The starting design is a 63-residue minibinder that lays two helices against a mostly helical face of its target, a histidine-containing phosphotransfer protein from flowering plants. All structures and binding outcomes here are computed, not measured.

Target sequence: MHRRLASMRKSLLDQGFLDEQFIQLEELQDDSNPNFVEEIAASYYRDSARQMLNIDQALDKYPLDFAKLDNLMHQFRGSSSSIGAKKVKNESTQFQEHCRTGNAEGCRRTYRQLKKEYATLKKKLEAYFQLARQAGPLETASRPK

Starting design: MSEAELELARRRRKVRRMVEENKGGIPLSPGNKPQVVRQFRRMLKGAEVPPEEAERYVKIVFG

The predicted pose of the binder on its target:
Amino acid sequence: MHRRLASMRKSLLDQGFLDEQFIQLEELQDDSNPNFVEEIAASYYRDSARQMLNIDQALDKYPLDFAKLDNLMHQFRGSSSSIGAKKVKNESTQFQEHCRTGNAEGCRRTYRQLKKEYATLKKKLEAYFQLARQAGPLETASRPK
Amino acid sequence: MSEAELELARRRRKVRRMVEENKGGIPLSPGNKPQVVRQFRRMLKGAEVPPEEAERYVKIVFG
């Protein structure tokens, strides 16, 4: 169980879905708060849903307000960076570059790819945390009462 | 060395590693930063880091 968890973590890192920031968050998790990283991820899903709704609405305006889009994406990029969502963060950065050059097509294309990458990451993380719950904390594996 | 002393030494090494790896600061969203800082403070307490030193580490890692 723990070997499968470590293998899945390595795969997520190797494929670029996560970066070392995620490992830093896992370093903070302890027996007193064994669901810490999963709780941070849940907050990320809620914030991301709200942020993407705001971006959707801003993309429906004509003409596009690139300053507003850049600001909204900056917030989403910050959230993605804080959990180590490498691919999603990279798409967010590219979207902001398109905002700065006034490239409406680039913004829309990048946002479609961003939503795809976000949905993929969320599925993989949910599977990862499901496996983590089944494996249990290290203390449980070594010391039953 | 007792088991308690070995465990404390391990926790202190982990604290030093965390601080070293994050000297440039961790970029955090405002929504998650309080939770992450709170968890880091719990780690510092578990490593028996004195309060003044703990505040310096929090500043280094989280700005």

The binder's first helix runs past target Q24, E27 and L28. Its second covers target L25, L28, F36 and I40 and hydrogen-bonds to the target loop around S32 and N33. Each mutant is made from the working design, the best one so far, and compared with it.

## N32→L

With N32→L, the mutant is predicted to outperform the starting design by a wide margin. In the second helix, asparagine rests against target I40, whereas leucine settles against target S43. Hydrogen bonds also appear from binder Q35 to target S43, binder K14 to the target Q29 backbone, and the binder P27 backbone to target Q21. A sizeable nonpolar side chain probably suits this patch better than an amide, which is costly to pull out of water. L32 joins the working design.

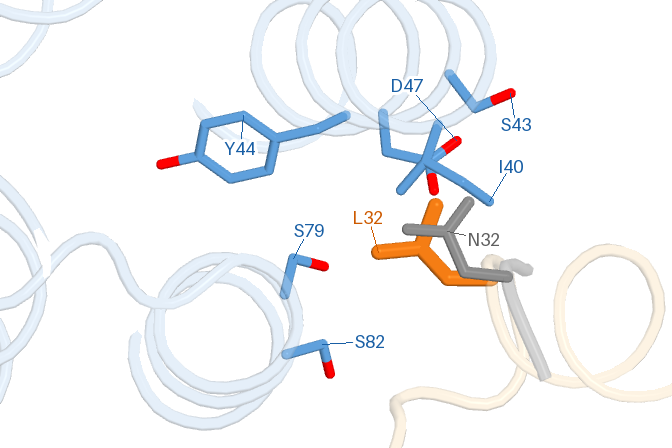
N32→L, with the old side chain in gray, the new one in orange, and target residues including I40, S43 and Y44 in blue. These views use one predicted model apiece and draw its polar contacts as dashes; the text goes by what most predictions agree on, which may be fewer bonds.

## L32→A

Introduced into the working design, L32→A produces a loss in predicted binding. Alanine gives up leucine's contact with target S43 and only grazes target I40 and S82. A lone methyl group seems too small to fill the space, so leucine stays.

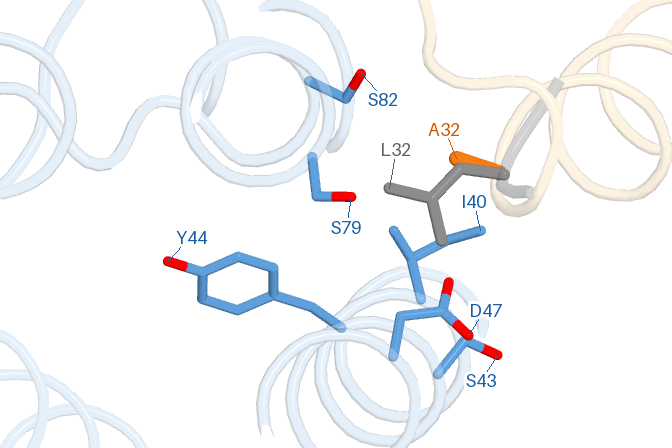
L32→A beside target I40, S43 and S82.

## R13→I

For the binder carrying R13→I, predicted association is on par with the working design. This first-helix arginine only brushes K145, the target's last residue, and isoleucine finds no lasting contact. There is apparently little to lose or gain, and R13 remains.

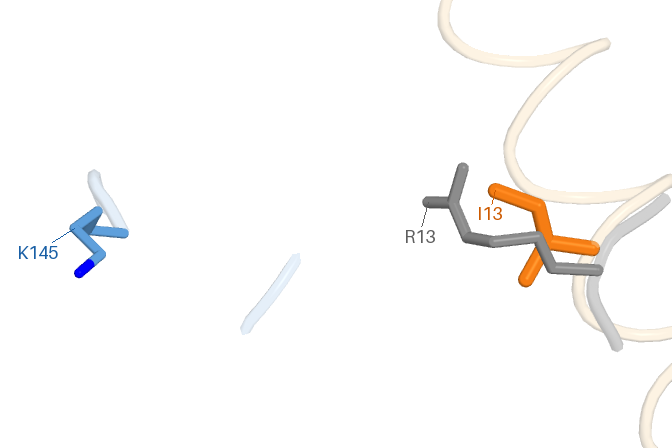
R13→I near target K145.

## L32→K

If L32→K goes ahead, the working design is expected to remain by far the better binder. Leucine sits against target S43, but the lysine mutant cannot be placed reliably on the target, so its contacts are unknown. One plausible cause is the cost of partly burying a charge. The mutation is dropped.

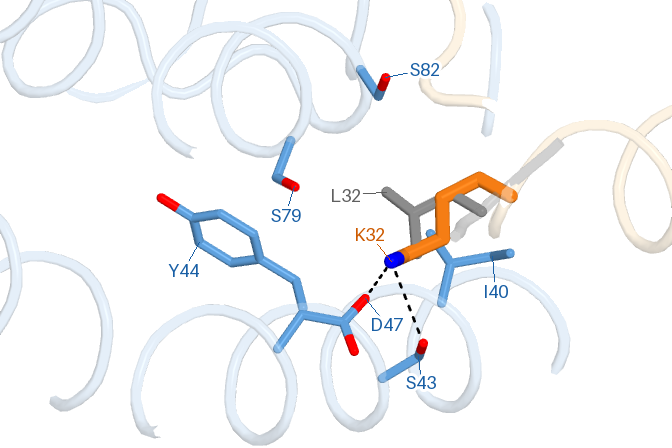
L32→K with target I40, S43, Y44 and D47.

## L28→K

In the loop between the binder's first two helices, L28→K lowers predicted binding. Lysine keeps leucine's contact with target S82 and adds hydrogen bonds to that residue's backbone and to target Q21. However, the binder P27 backbone loses its own bond to target Q21. The new bonds may not repay that loss and the removal of a nonpolar side chain. The binder keeps L28.

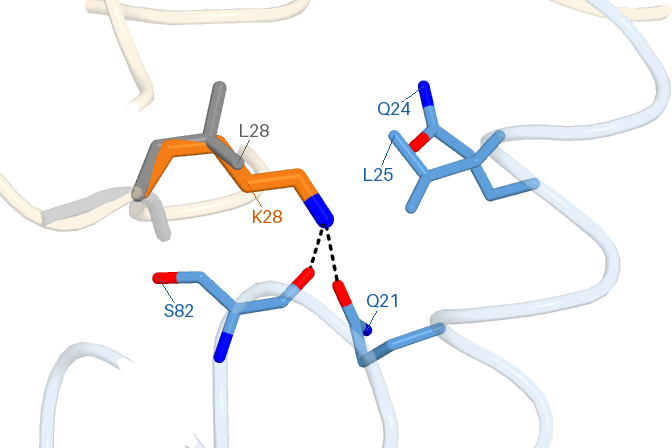
Binder L28→K with target Q21, Q24, L25 and S82.

## M18→F

With M18→F, modelled association is favored over the working design. From the first helix, methionine lies on target E27 and L28, and phenylalanine covers both while also reaching target Q24. Nearby, binder E21 hydrogen-bonds to target Q24 and binder I26 meets target Q21. The broad, rigid ring likely covers this helix surface more fully. F18 is carried forward.

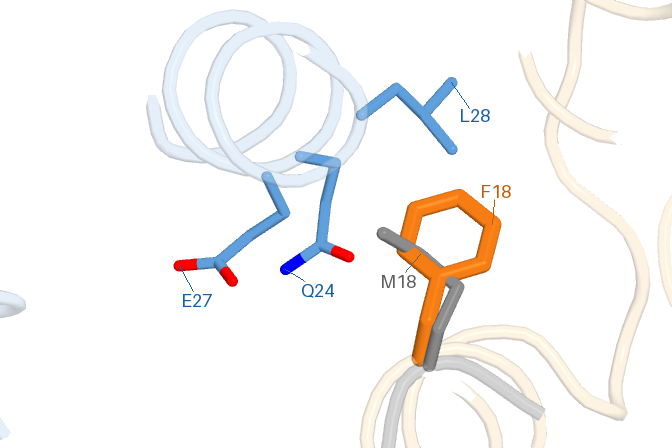
M18→F against target Q24, E27 and L28.

## R10→Y

The R10→Y mutant is predicted to match the working design. In the first helix, arginine has no stable partner, while tyrosine touches R143 and P144 in the target's tail, and binder E7 forms a salt bridge to target R143. Meanwhile binder K14 and R17 lose their bonds to target E27, and binder M43 leaves target L28. Gains and losses appear to cancel, so R10 stays.

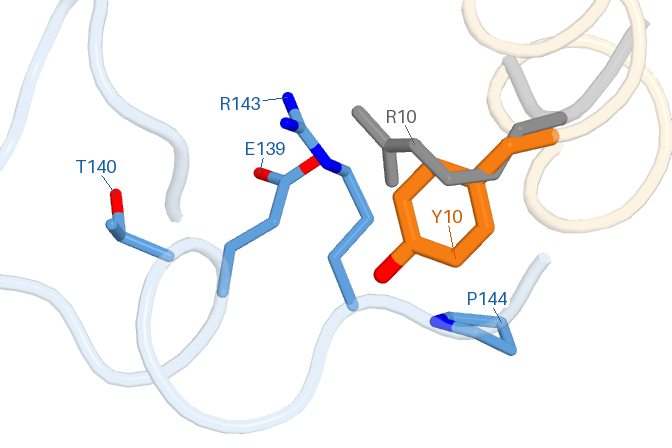
R10→Y near target E139, T140, R143 and P144.

## S29→Y

Placed in the working design's loop, S29→Y weakens computed binding. The backbone hydrogen bond to target S82 survives, and tyrosine adds packing on target G78 and S79 and a hydrogen bond to target Q51. But binder L32 comes away from target S43, suggesting that the ring disturbs a more valuable neighbor. Serine is retained.

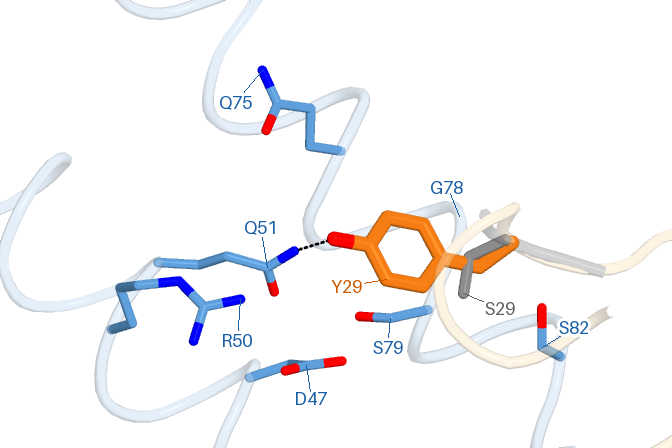
S29→Y with target Q51, G78, S79 and S82.

## F18→S

For the binder carrying F18→S, predicted association is strongly disfavored relative to the working design. Where the ring spans target Q24, E27 and L28, serine scarcely reaches the last of these. Binder E21, I26 and F40 lose contacts too, so the ring probably supports the surrounding interface as well. F18 stays.

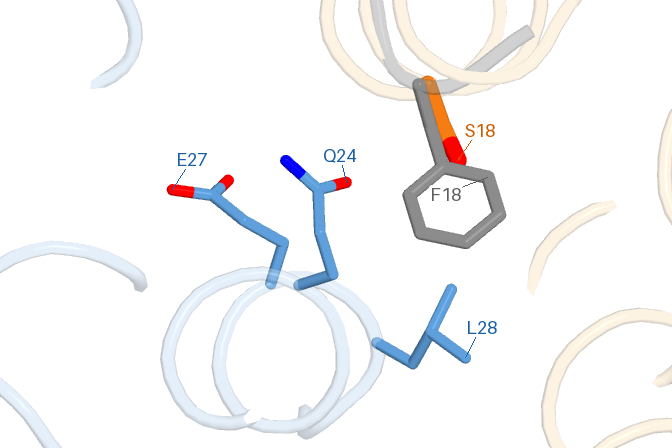
F18→S against target Q24, E27 and L28.

## F40→R

If F40→R is made, the working design is predicted to be much the stronger binder. From the second helix, arginine touches target L28 as phenylalanine does, but the binder shifts position. Binder R17 loses its salt bridge to target E27, and binder E21 and I26 lose contacts with target Q24 and Q21. A charged group is likely a poor partner for the target's leucine, and the mutation is set aside.

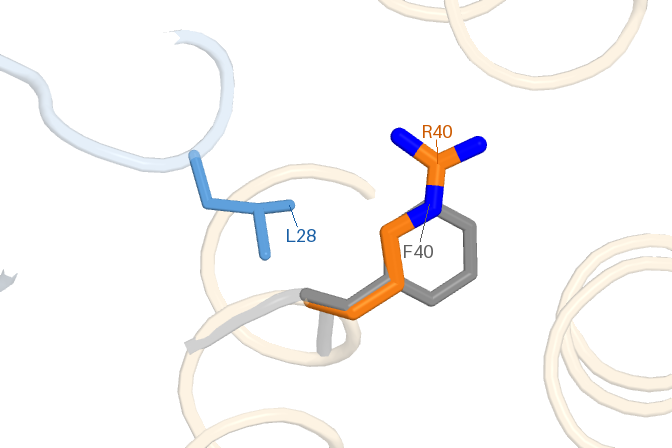
F40→R beside target L28.

## L28→N

Introduced into the binder's loop, L28→N produces a loss in modelled binding. Leucine rests on target S82, whereas asparagine only skims target G78 and S82. The binder P27 backbone switches its hydrogen bond from target Q21 to S82, and binder I26 leaves target Q21. Leucine's nonpolar bulk may help seat the loop, and it is kept.

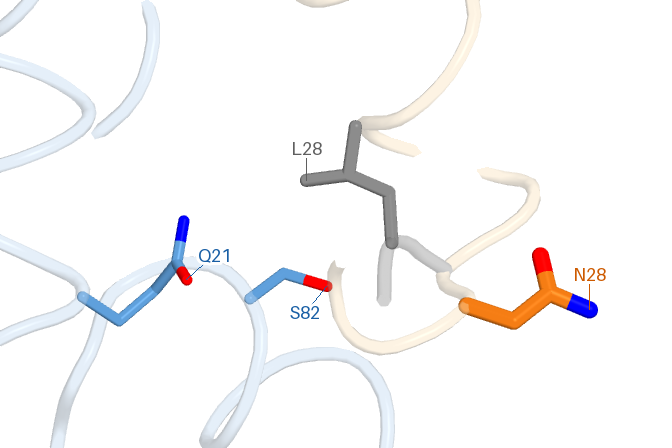
Binder L28→N with target Q21 and S82.

## Q39→Y

With Q39→Y, computed association is far less favorable than for the working design. This second-helix glutamine lies on target L28 and F36 and hydrogen-bonds to the target's L28 backbone and N33. Tyrosine touches target N33 and F36 and bonds to target E39, but loses both original hydrogen bonds, while binder R17, E21 and I26 also lose contacts. The amide seems to fit a geometry the ring cannot reproduce. Q39 remains.

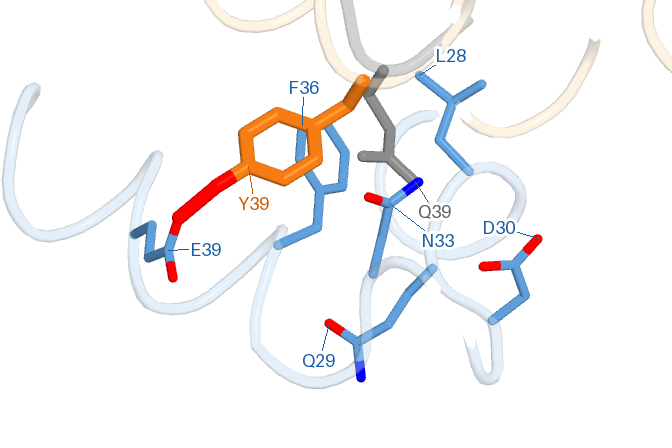
Q39→Y among target L28, N33, F36 and E39.

## I26→M

With I26→M in its loop, the mutant is expected to outperform the working design. Isoleucine touches only target Q21, while methionine extends across target Q21, Q24 and L25. Binder L32 also gains contact with target I40. The longer, unbranched chain presumably follows the helix surface more closely. M26 enters the working design.

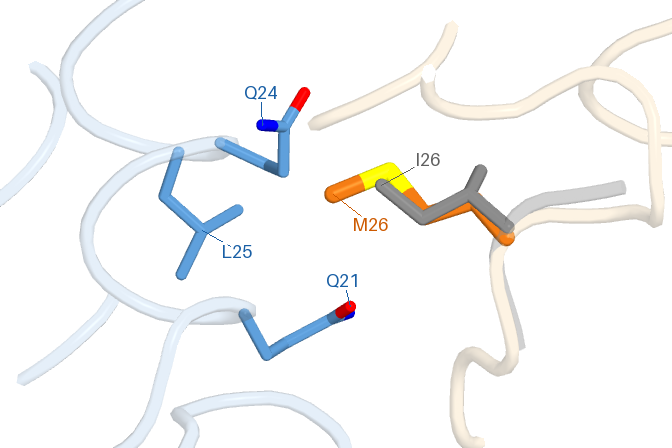
I26→M against target Q21, Q24 and L25.

## R42→K

In the working design, R42→K produces no net change in predicted binding. This second-helix arginine hydrogen-bonds to the side chain and backbone of target S32, and lysine holds no steady contact. Those bonds may be worth little because water competes for them at the interface's edge. R42 is left in place.

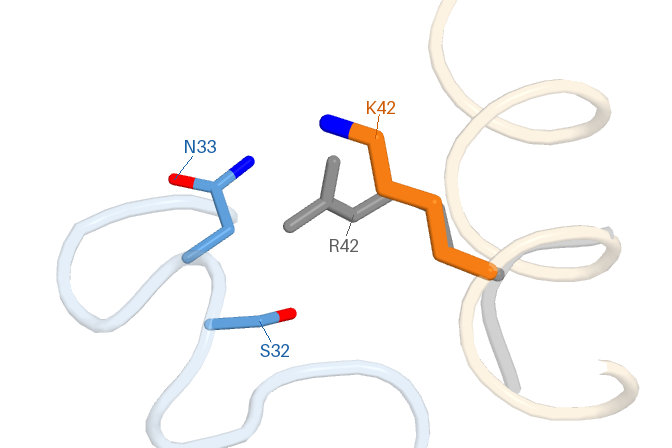
R42→K near target S32 and N33.

## L32→Y

For the binder carrying L32→Y, modelled association is level with the working design. Leucine contacts target I40 and S43. Tyrosine reaches target I40, Y44, S79 and S82 and hydrogen-bonds to target D47, but binder Q35 loses its bond to target S43. The site appears to accept either large, uncharged side chain without rewarding the extra reach. Leucine stays.

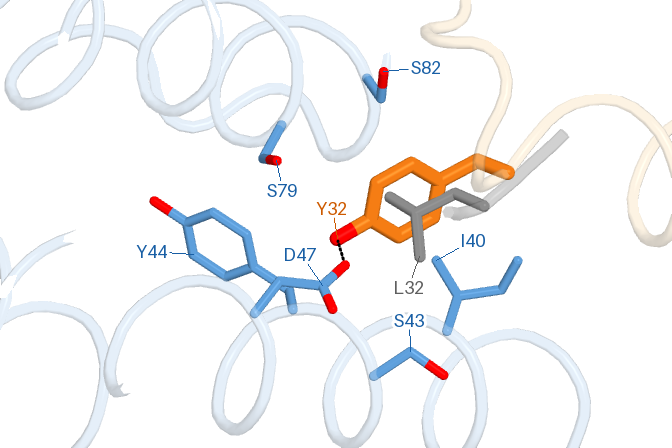
L32→Y among target I40, S43, Y44, D47, S79 and S82.

## F18→R

If F18→R goes ahead, the working design is predicted to bind far better than the mutant. Arginine still lies on target E27 and L28, and even forms a salt bridge with the glutamate. Yet it loses the ring's contact with target Q24, and binder E21, N22 and M26 lose contacts nearby. A charge pair apparently cannot replace the ring's packing, so F18 is kept.

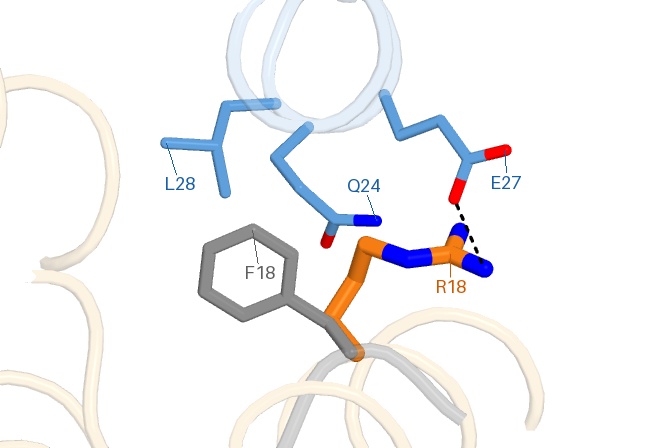
F18→R against target Q24, E27 and L28.

## V36→L

Introduced into the second helix, V36→L causes a large loss in predicted binding. Valine nestles against target L25 and F36, while leucine meets target F36 and I40 instead. Binder M26 separates from target L25, and binder L28 from target S82. Both side chains are nonpolar, so the likely problem is shape, with leucine propping the surfaces apart. Valine stays.

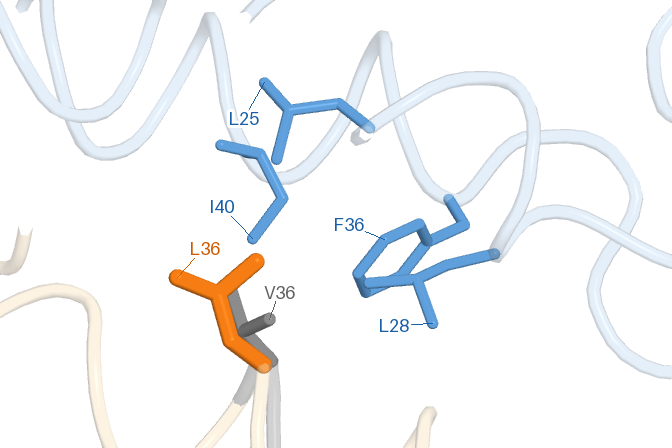
V36→L among target L25, L28, F36 and I40.

## R10→V

With R10→V, computed association is on par with the working design. Neither side chain keeps a contact with the target, which fits a peripheral position. Binder M43 loses touch with target L28 at no evident cost. The mutation is not carried forward.

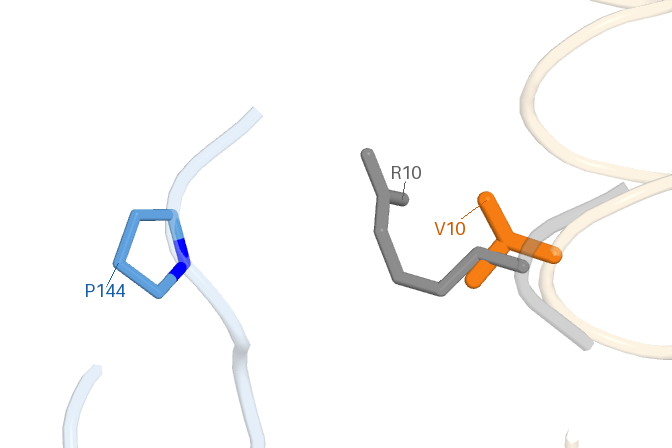
R10→V near target P144.

## K14→R

The K14→R mutant is expected to match the working design. In the first helix, lysine leans on target E27 and hydrogen-bonds to its backbone. Arginine keeps that bond and trades the packing for a bond to the target Q29 backbone, while binder M43 leaves target L28. Either long, positive side chain seems able to serve these backbone carbonyls, and K14 remains.

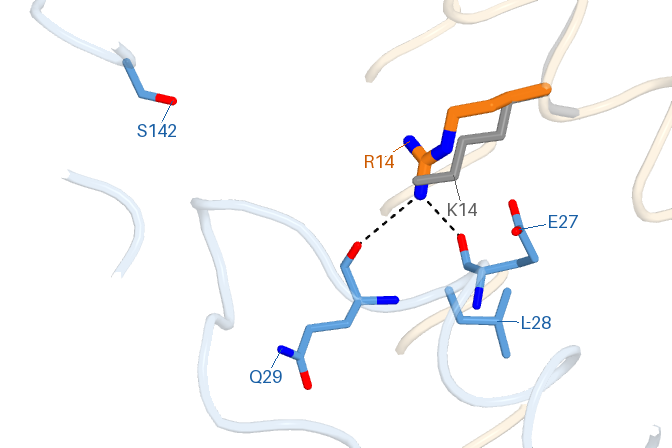
K14→R with target E27, L28, Q29 and S142.

## What this target wants

The best design in the series carries N32→L, M18→F and I26→M. It is predicted to bind far better than the start, with a confidently modelled interface.

Final design: MSEAELELARRRRKVRRFVEENKGGMPLSPGLKPQVVRQFRRMLKGAEVPPEEAERYVKIVFG

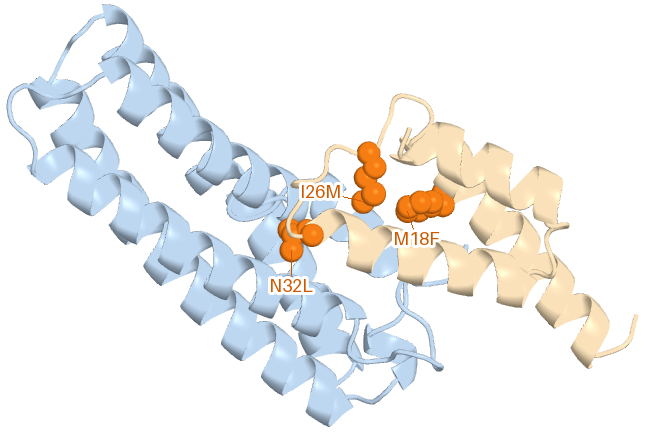
The final complex, with the target in pale blue, the binder in pale orange, and side chains that differ from the start as orange spheres.

The predictions favor close, nonpolar packing along the target's helices. On the binder, that means phenylalanines at 18 and 40 around target L28, a flexible methionine at 26 across target Q21, Q24 and L25, and a leucine at 28 against target S82. Binder position 32 wants uncharged bulk, leucine or tyrosine, near target I40, while position 36 prefers compact valine against target L25 and F36. Among the binder's polar residues, glutamine is favored at 39, where it bonds to the target's L28 backbone and N33. Binder positions 10, 13, 14 and 42 tolerate the changes tried.

The predictions argue against positive charge at binder positions 18, 28, 32 and 40, small side chains at 18, 28 and 32, and added bulk at 29, 36 and 39. They favor preserving the central packing over adding a hydrogen bond or salt bridge that disturbs it.